# Tuning a nanobody against a DUF1684 domain-containing protein

The starting design is a 118-residue nanobody: QVQLVESGGGLVRPGGSLRLSCAASGSTFFLYDMGWYRQAPGKQRELVARINGGGLTEYADSVKGRFTISRDNAKNAVYLQMNSLKPEDTAVYYCNAKERQPFGPDYWGQGTQVTVSS

Its target is a DUF1684 domain-containing protein: MSYFPADLAYRVDARLEPFADKTQKMVVQLSDGSEEVYEKYAHAVFSLGGDIHRLLIVKQKENFSILFKDATSGHETYGGGRYIDLEPANMTGNQVIIDFNAAYNPYCAYNPNYACPLPPAENTLSIPVKAGERYVEH

Predicted complex (target, then binder):
């Protein structure tokens, strides 16, 4: 496994934009063509690379995650996207810390027979996020 | 699937040190993000420290500067060096491994008791 060197520029403080309807859900496609249903928690709004970005945070029970792609996907990082797990302790009030240095490859990067959730289309960042886990060919 | 076994707990005086170890079974240890959690009587289990596959660490504010998490992927082990121990560090300490998927199951060890007392 290979990671980018840790870079504090990729640890961002984001503002949470909650949904008025806290029962909202989305269908997430998996790599094998199957589907799963996740709860929509909030959008995280943050500054990175001089621009404003937003990512949908999904939830199950007490666990939160971001599934995303960026301009490195399919080049320097896994083409199926990457995940960031968010701890509830990092969510205070209307803010959350998102550390892209903790972004990790789905298990499918190492075992293509595994069924892995695909990032929703809205969670595609137009900039390269050169932090977190890289893709290493086997 | 991973199985986790903690060791290194015990009784120590305030200001003392302990080193906890967590031995993991399974050939895919390097894929897991590893952590230490603790639970004192009557309290909720809380994060102490985490370390990902690339060595990026996270610490609870209450232990920053006193505790150091490390991992040895060749030995399938994770460690917690605990220095300057205080009575409030008394708890059962649990090793944790997180699967590489959103909302995947966590794996937990059985715990090892740490007691800091005069």
């Amino acid at each position: 496994m290979s990671y980018f060197p840790a870079d504090l520029a990729y640890r961002v403080d984001a503002r949470l934009e909650p949904f008025a309807d806290k029962t909202q859900k989305m269908v997430v496609q998996l790599s094998d063509g199957s589907e799963e249903v996740y709860e929509k928690y909030a959008h995280a709004v943050f500054s990175l690379g001089g621009d404003i970005h937003r990512l949908l945070i999904v939830k199950q029970k007490e666990n939160f995650s971001i599934l995303f792609k960026d301009a490195t996907s399919g080049h320097e990082t896994y083409g199926g996207g990457r995940y960031i797990d968010l701890e509830p302790a990092n969510m205070t009030g209307n803010q959350v810390i998102i550390d892209f240095n903790a972004a990790y490859n789905p298990y499918c990067a190492y075992n293509p027979n595994y069924a892995c959730p695909l990032p929703p289309a809205e969670n595609t960042l137009s900039i390269p996020v050169k932090a977190g886990e890289r893709y290493v060919e086997h | 699937q991973v199985q986790l076994v903690e060791s290194g707990g015990g009784l120590v005086r305030p200001g003392g040190s302990l080193r906890l170890s967590c031995a993991a079974s399974g050939s895919t240890f390097f894929l897991y993000d590893m952590g230490w959690y603790r639970q004192a009587p009557g309290k909720q289990r809380e994060l102490v420290a985490r370390i990902n596959g690339g060595g990026l660490t996270e610490y609870a504010d209450s232990v920053k500067g006193r505790f150091t998490i490390s991992r040895d992927n060749a030995k399938n082990a994770v460690y917690l060096q605990m220095n300057s121990l205080k009575p409030e560090d008394t708890a059962v300490y649990y090793c944790n491994a997180k699967e590489r998927q959103p909302f995947g199951p966590d794996y937990w060890g059985q715990g090892t008791q740490v007691t800091v007392s005069s």

Residues are numbered sequentially along each chain, without an antibody numbering scheme. All structures and binding effects here come from computation, not from measurement.

The nanobody sits mainly on its CDR3 loop. Its Arg100 rests against target Tyr104, hydrogen-bonds to the Asn105 backbone and forms a salt bridge with Glu133. Binder Pro102 meets target Ser65, Leu67, Tyr83 and Pro117, while binder Phe103 lies on the target's strands, among Tyr38, Val58, Lys59, Gln60, Asn63, Phe64 and Ser65. In CDR1, Phe30 touches target Met1, and Leu31 touches target Tyr107 and Tyr110.

Each variant is made from and compared with the incumbent, the best design so far.

## 1. N52I + R100V

Q: Asn52 in CDR2 grazes target Tyr3, and binder Arg100 engages target Tyr104, Asn105 and Glu133. After N52I + R100V, how well is the nanobody predicted to bind?

A: Far less well, so the starting design stays. No reliable pose emerges. Losing arginine's polar contacts is a plausible cause, though either substitution could contribute.

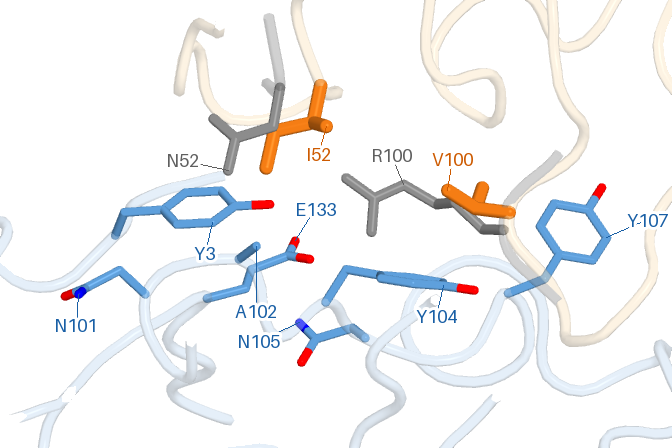
N52I + R100V, with old side chains gray, new ones orange, and target residues including Tyr3, Tyr104 and Glu133 blue. Throughout, dashed lines are the polar contacts of just the one model drawn; the text follows the consensus of the predictions, so the two can differ.

## 2. Q101W

Q: Gln101 in CDR3 brushes target Tyr83, Tyr104 and Tyr114. Does Q101W reduce predicted affinity?

A: No, it leaves it about level, and the incumbent stays. Tryptophan lies against target Ala115, Cys116 and Pro117, while binder Arg100 trades its hydrogen bond to target Asn105 for one to Tyr3. That rearrangement may offset the added packing.

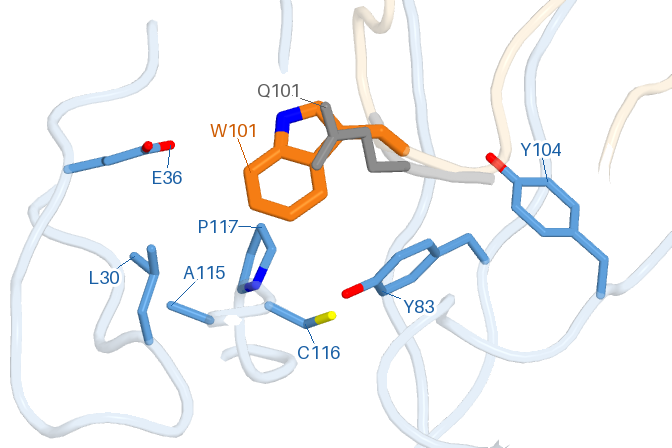
Q101W with target Ala115, Cys116 and Pro117.

## 3. D33L

Q: Asp33 in CDR1 has no lasting target contact. Is D33L expected to make the nanobody stickier?

A: Yes, stickier in the model, and this becomes the incumbent. Leu33 makes no steady contact either, but binder Arg50 gains a salt bridge with target Glu87, and binder Asn52 settles against target Tyr3. The benefit seems indirect: removing a negative charge may free Arg50 to pair with the target.

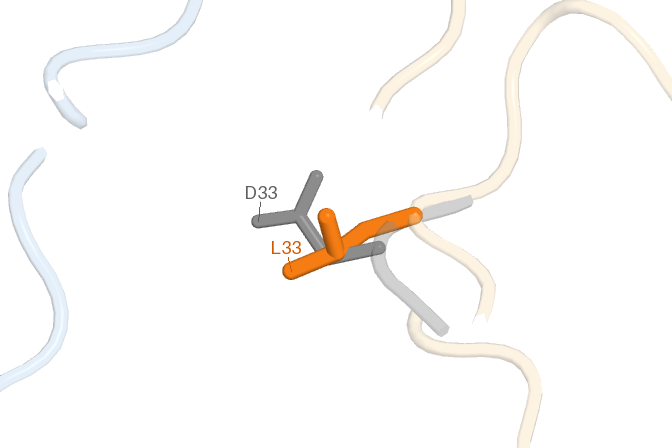
D33L, with no target residue near enough to draw.

## 4. F30Y + Q101F

Q: Binder Phe30 now lacks a steady contact, and Gln101 skims target Tyr83, Tyr104 and Ala115. After F30Y + Q101F, does the nanobody attach better in the model?

A: Yes, it is predicted to attach better, and both substitutions carry forward. Tyr30 meets target Met1, while Phe101 nestles against target Tyr107, Tyr114 and Cys116. A phenyl ring plausibly suits this aromatic patch, but the two contributions cannot be separated.

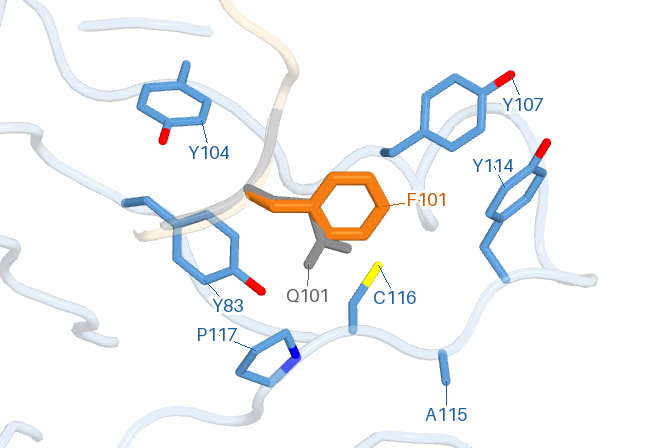
Q101F with target Tyr107, Tyr114 and Cys116.

## 5. R100S

Q: Binder Arg100 now lies along target Tyr104, Pro106, Tyr107 and Tyr110, hydrogen-bonds to the Asn105 and Tyr107 backbones, and pairs with Glu133. Is R100S bad news for predicted binding?

A: Yes, very bad news, and it is dropped. The model finds no dependable placement. Serine is probably too short to replace arginine's packing, and it offers target Glu133 no charge.

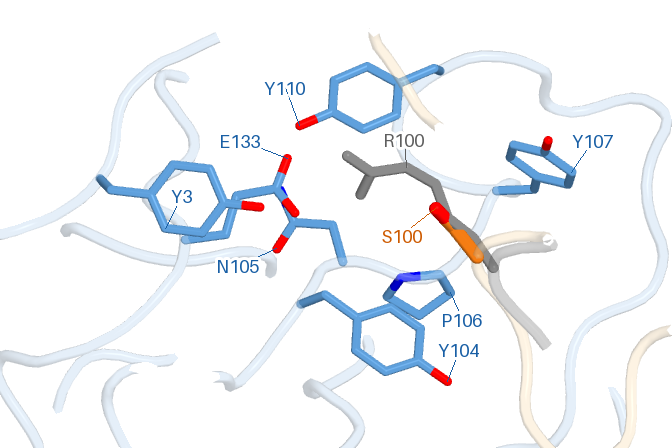
R100S with target Tyr104, Asn105, Tyr107 and Glu133.

## 6. R100S + F103W

Q: Binder Arg100 pairs with target Glu133, and binder Phe103 covers the strands around target Tyr38 and Val58. With R100S + F103W, is predicted binding increased, decreased or unchanged?

A: Greatly decreased, so the incumbent stands. The pose is again uncertain. Since R100S alone does similar damage, this says little about tryptophan at 103.

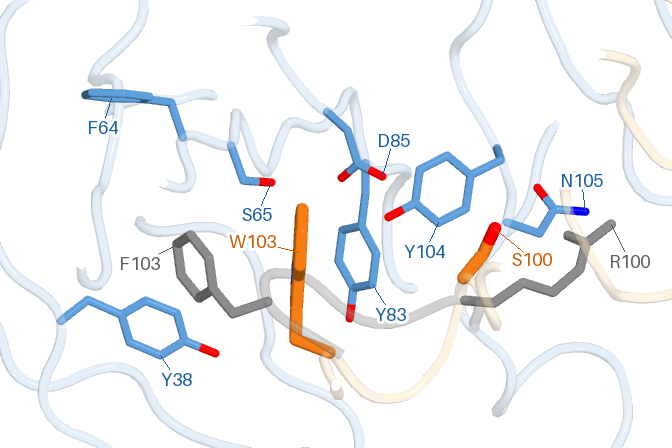
R100S + F103W overlaid on the incumbent's pose, with target Tyr38, Phe64 and Tyr104.

## 7. Y30F + L31I

Q: In CDR1, Tyr30 touches target Met1, and Leu31 touches target Tyr107 and Tyr110. After Y30F + L31I, how well is the nanobody expected to bind?

A: Probably less well, and the pair is set aside. The pose shifts: Phe30 takes both target tyrosines, while Ile31 keeps only Tyr107. Binder Arg100 loses its hydrogen bonds to the target backbone and its packing against Tyr107, which may outweigh new contacts by binder Asn52 and Phe101.

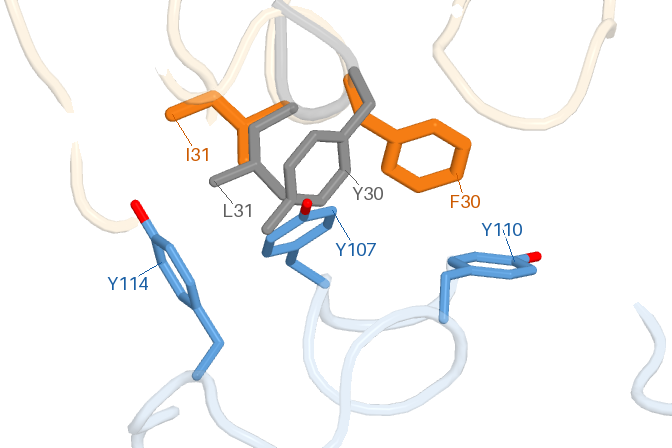
Y30F + L31I in the new pose, with target Tyr107, Tyr110 and Tyr114.

## 8. G104S

Q: Gly104 in CDR3 makes no persistent target contact. Does G104S reduce computed affinity?

A: Yes, sharply, so glycine stays. Serine makes no steady contact either, so the contacts leave this unexplained. The loop may need a backbone shape that glycine adopts more easily.

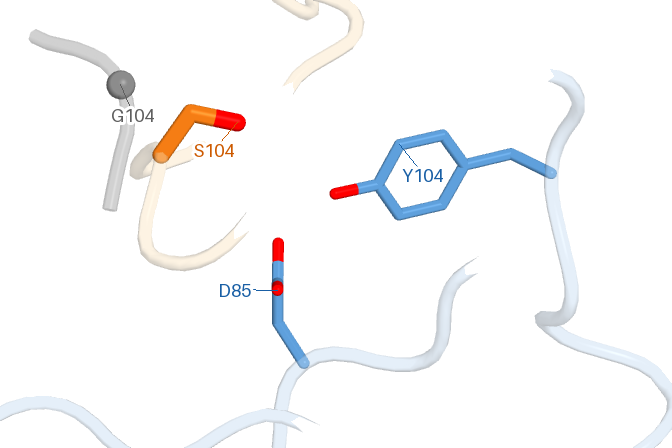
G104S with target Asp85 and Tyr104.

## 9. G54L + F101L

Q: Gly54 in CDR2 grazes target Tyr3, and binder Phe101 meets target Tyr107, Tyr114 and Cys116. Does G54L + F101L make the modelled nanobody stickier?

A: No, it is predicted to be far less sticky, and neither is kept. Leu54 reaches target Met1 and Tyr3, but Leu101 lacks the contact with target Tyr107. Losing the ring, glycine's flexibility or both could be responsible.

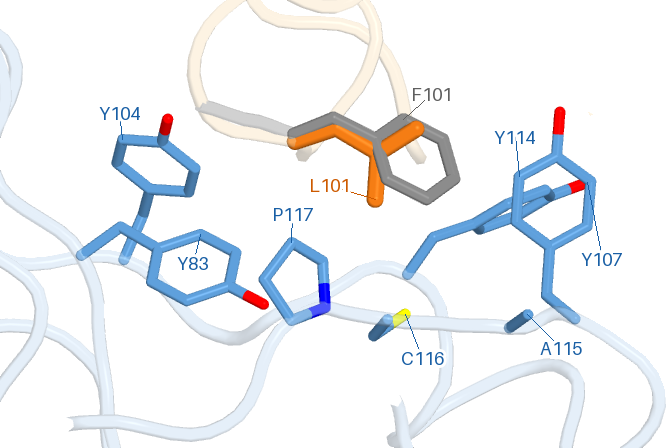
F101L with target Tyr107, Tyr114 and Cys116.

## 10. L56N

Q: Leu56 in CDR2 lightly touches target Ala6 and Asn101. After L56N, is the nanobody predicted to attach better?

A: No, much less well, so leucine remains. Asn56 finds no stable partner. A nonpolar side chain may suit this spot, although such faint contacts hardly explain so large a drop.

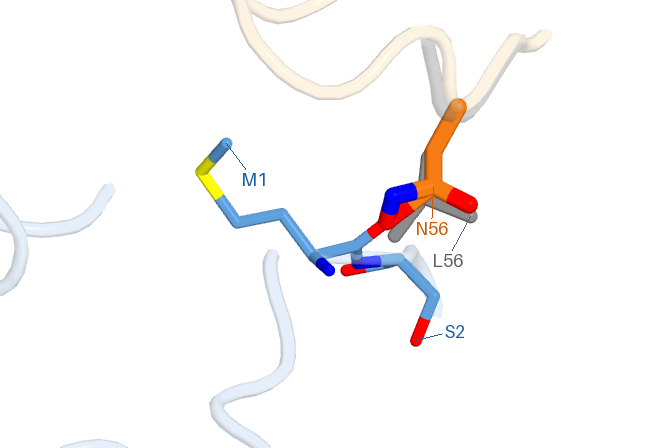
L56N in the new pose, with target Met1 and Ser2.

## 11. L31I + G53R

Q: Binder Leu31 rests on target Tyr107 and Tyr110, while Gly53 in CDR2 skims target Met1 and Tyr3. Is L31I + G53R bad news for modelled binding?

A: Yes, very bad news, and the incumbent holds. No trustworthy pose results. Isoleucine branches close to the backbone and arginine adds bulk and charge, so either might disturb the fit.

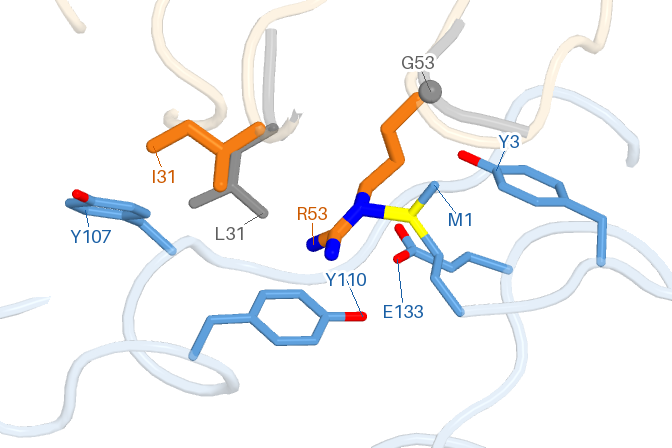
L31I + G53R with target Met1, Tyr3, Tyr107 and Tyr110.

## 12. G53M + E99M

Q: Binder Gly53 skims target Met1 and Tyr3, and Glu99 in CDR3 has no steady contact. Does G53M + E99M leave predicted binding increased, decreased or unchanged?

A: Roughly unchanged, so neither is adopted. Met53 touches target Met1, and Met99 touches target Tyr107 and Tyr114. Binder Leu47 and Leu56 also gain packing. The cost of ordering flexible methionines may cancel these gains.

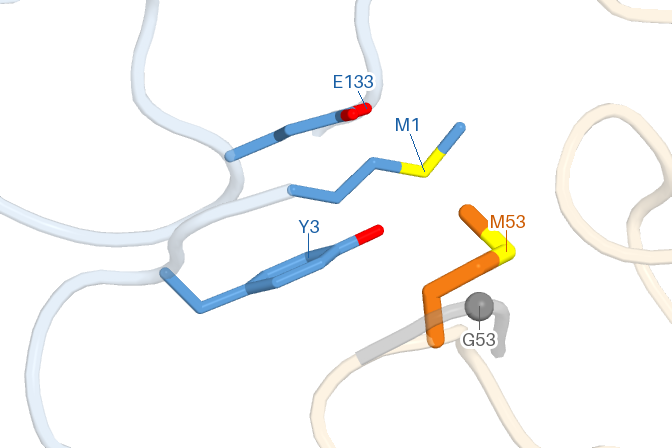
G53M with target Met1, Tyr3 and Glu133.

## 13. Y30F + Y32R

Q: In CDR1, Tyr30 touches target Met1, while Tyr32 has no regular partner. After Y30F + Y32R, how well is the nanobody predicted to bind?

A: Probably better, making this the incumbent. Arg32 forms a salt bridge with target Asp85 and lies against Tyr104, while Phe30 meets target Tyr107 and Tyr114. Binder Leu31 releases its tyrosines, but Phe29 gains target Tyr110, and Leu56 gains target Asn101 and Ala102. The new charge pair is an appealing explanation, though Y32R is not tested alone.

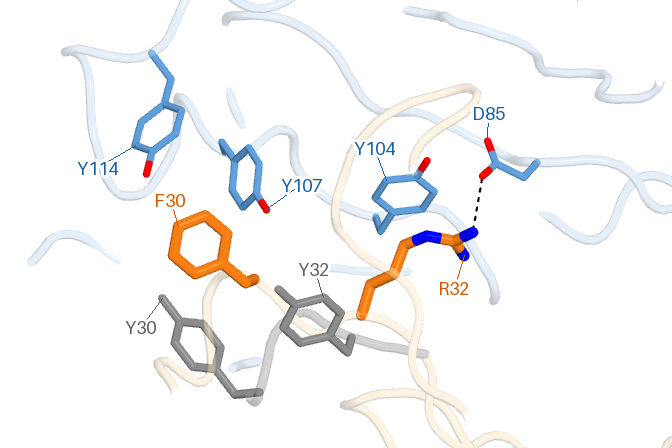
Y30F + Y32R in the new pose, with target Asp85, Tyr104, Tyr107 and Tyr114.

## 14. R100P

Q: Binder Arg100 contacts target Tyr104, Asn105, Tyr107, Tyr110 and Glu133. Does R100P reduce predicted affinity?

A: Yes, it reduces it, and arginine stays. Proline touches target Tyr104 and Tyr107, with a backbone hydrogen bond to the latter. The missing Glu133 salt bridge and Asn105 hydrogen bond probably matter, and binder Faces 29 and 100 both lose target Tyr110.

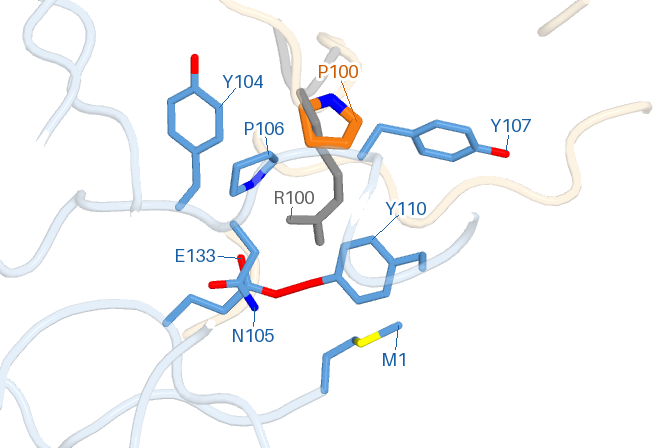
R100P with target Tyr104, Asn105, Tyr107 and Glu133.

## 15. F29Y

Q: Phe29 in CDR1 leans on target Tyr107 and Tyr110. Is F29Y expected to make the nanobody stickier?

A: Yes, stickier by prediction, and it carries forward. Tyr29 keeps target Tyr110 and exchanges Tyr107 for Met1, which the binder's framework Asn73 now touches too. The hydroxyl may favor a ring position nearer the target's N-terminus.

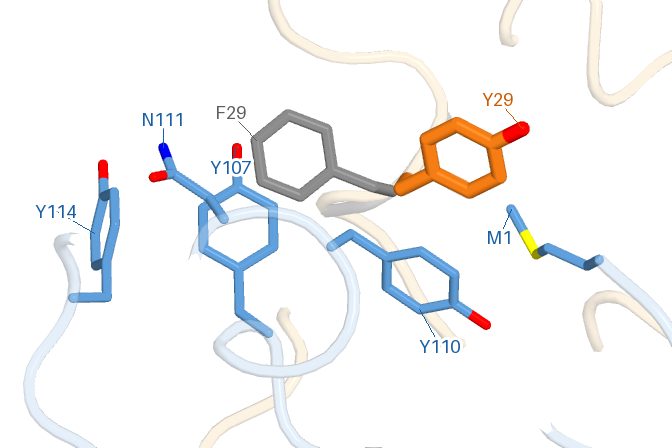
F29Y with target Met1, Tyr107 and Tyr110.

## 16. Y29F + R100A

Q: Binder Tyr29 touches target Met1 and Tyr110, and Arg100 holds target residues 104 to 107, Tyr110 and Glu133. After Y29F + R100A, does the modelled nanobody attach better?

A: No, it is predicted to attach far less well, and the incumbent remains. Phe29 only grazes target Tyr110. Ala100 keeps target Tyr104 and Tyr107, including the backbone bond to Tyr107, but loses the rest. Binder Arg32 and Pro102 also shed packing. Both substitutions probably contribute.

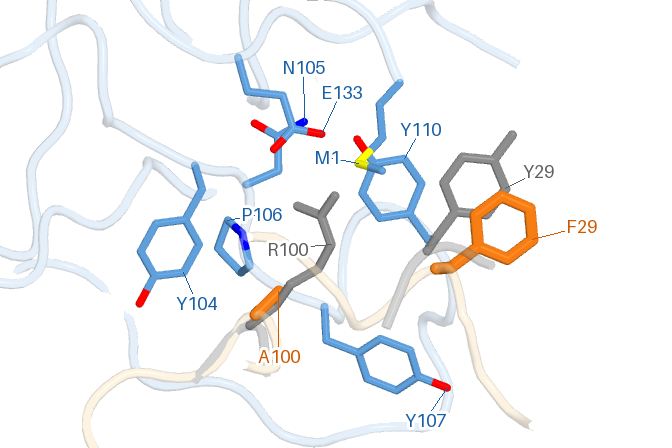
Y29F + R100A with target Met1, Tyr104, Tyr110 and Glu133.

## 17. G54W + R100K

Q: Binder Gly54 brushes target Tyr3, and Arg100 links target Glu133, Asn105 and nearby tyrosines. Is G54W + R100K bad news for predicted binding?

A: Yes, very bad news, and both are discarded. No convincing pose appears. Lysine keeps the charge but may not reproduce arginine's hydrogen bonding; alternatively, tryptophan may distort CDR2.

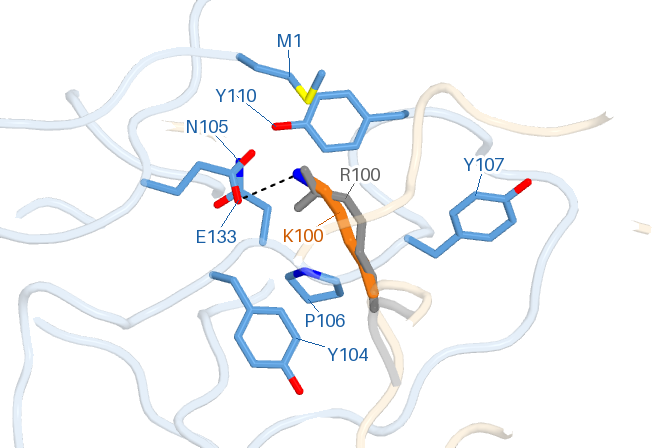
R100K with target Tyr104, Asn105 and Glu133.

## 18. R32D + L56S

Q: Binder Arg32 pairs with target Asp85, and binder Leu56 rests on target Asn101 and Ala102. With R32D + L56S, is computed binding increased, decreased or unchanged?

A: Decreased, so neither is retained. Asp32 touches target Tyr104 and hydrogen-bonds to Tyr3, but loses the salt bridge and sits near negatively charged Glu133. Ser56 has no steady contact. Repulsion and lost packing may both count.

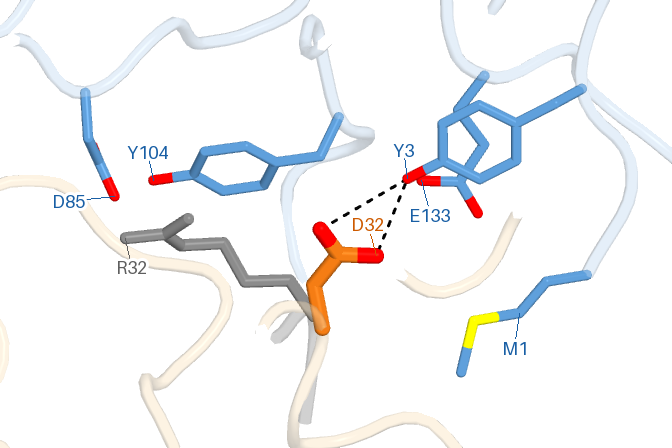
R32D with target Tyr3, Asp85, Tyr104 and Glu133.

## What this target wants

The best design carries F29Y + Y32R + D33L + Q101F. Its interface is modelled with confidence, and it is predicted to bind far better than the start.

Its sequence is: QVQLVESGGGLVRPGGSLRLSCAASGSTYFLRLMGWYRQAPGKQRELVARINGGGLTEYADSVKGRFTISRDNAKNAVYLQMNSLKPEDTAVYYCNAKERFPFGPDYWGQGTQVTVSS

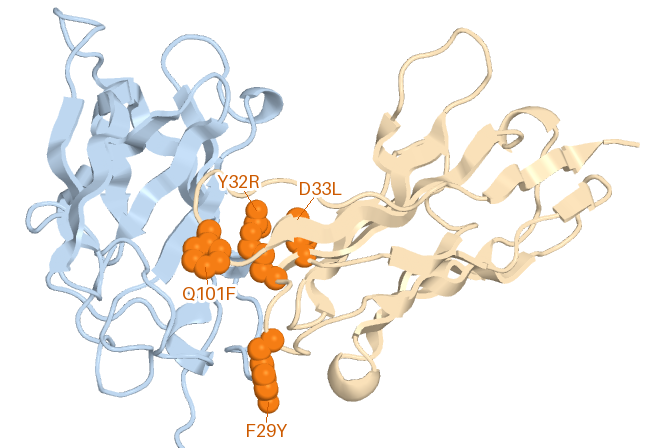
The final complex, with the target pale blue, the binder pale orange and side chains that differ from the start as orange spheres.

The predictions favor a CDR3 anchored by Arg100, which combines tyrosine packing, backbone hydrogen bonds and a salt bridge to target Glu133. Beside it, they favor a design with Phe101 against target Tyr107, Tyr114 and Cys116. Binder Pro102 and Phe103 cover the target's strands, though neither is varied alone.

In CDR1, the favored design puts aromatic rings at 29 and 30 against the target's tyrosines, with tyrosine preferred at 29. Binder Arg32 and Arg50 complement target Asp85 and Glu87. Leucine is preferred to aspartate at binder position 33, and to asparagine at 56.

The predictions argue against replacing binder Arg100 or putting serine in place of Gly104. More tentatively, since the evidence comes from paired substitutions, they disfavor isoleucine at 31, an acid at 32 and bulk at 54.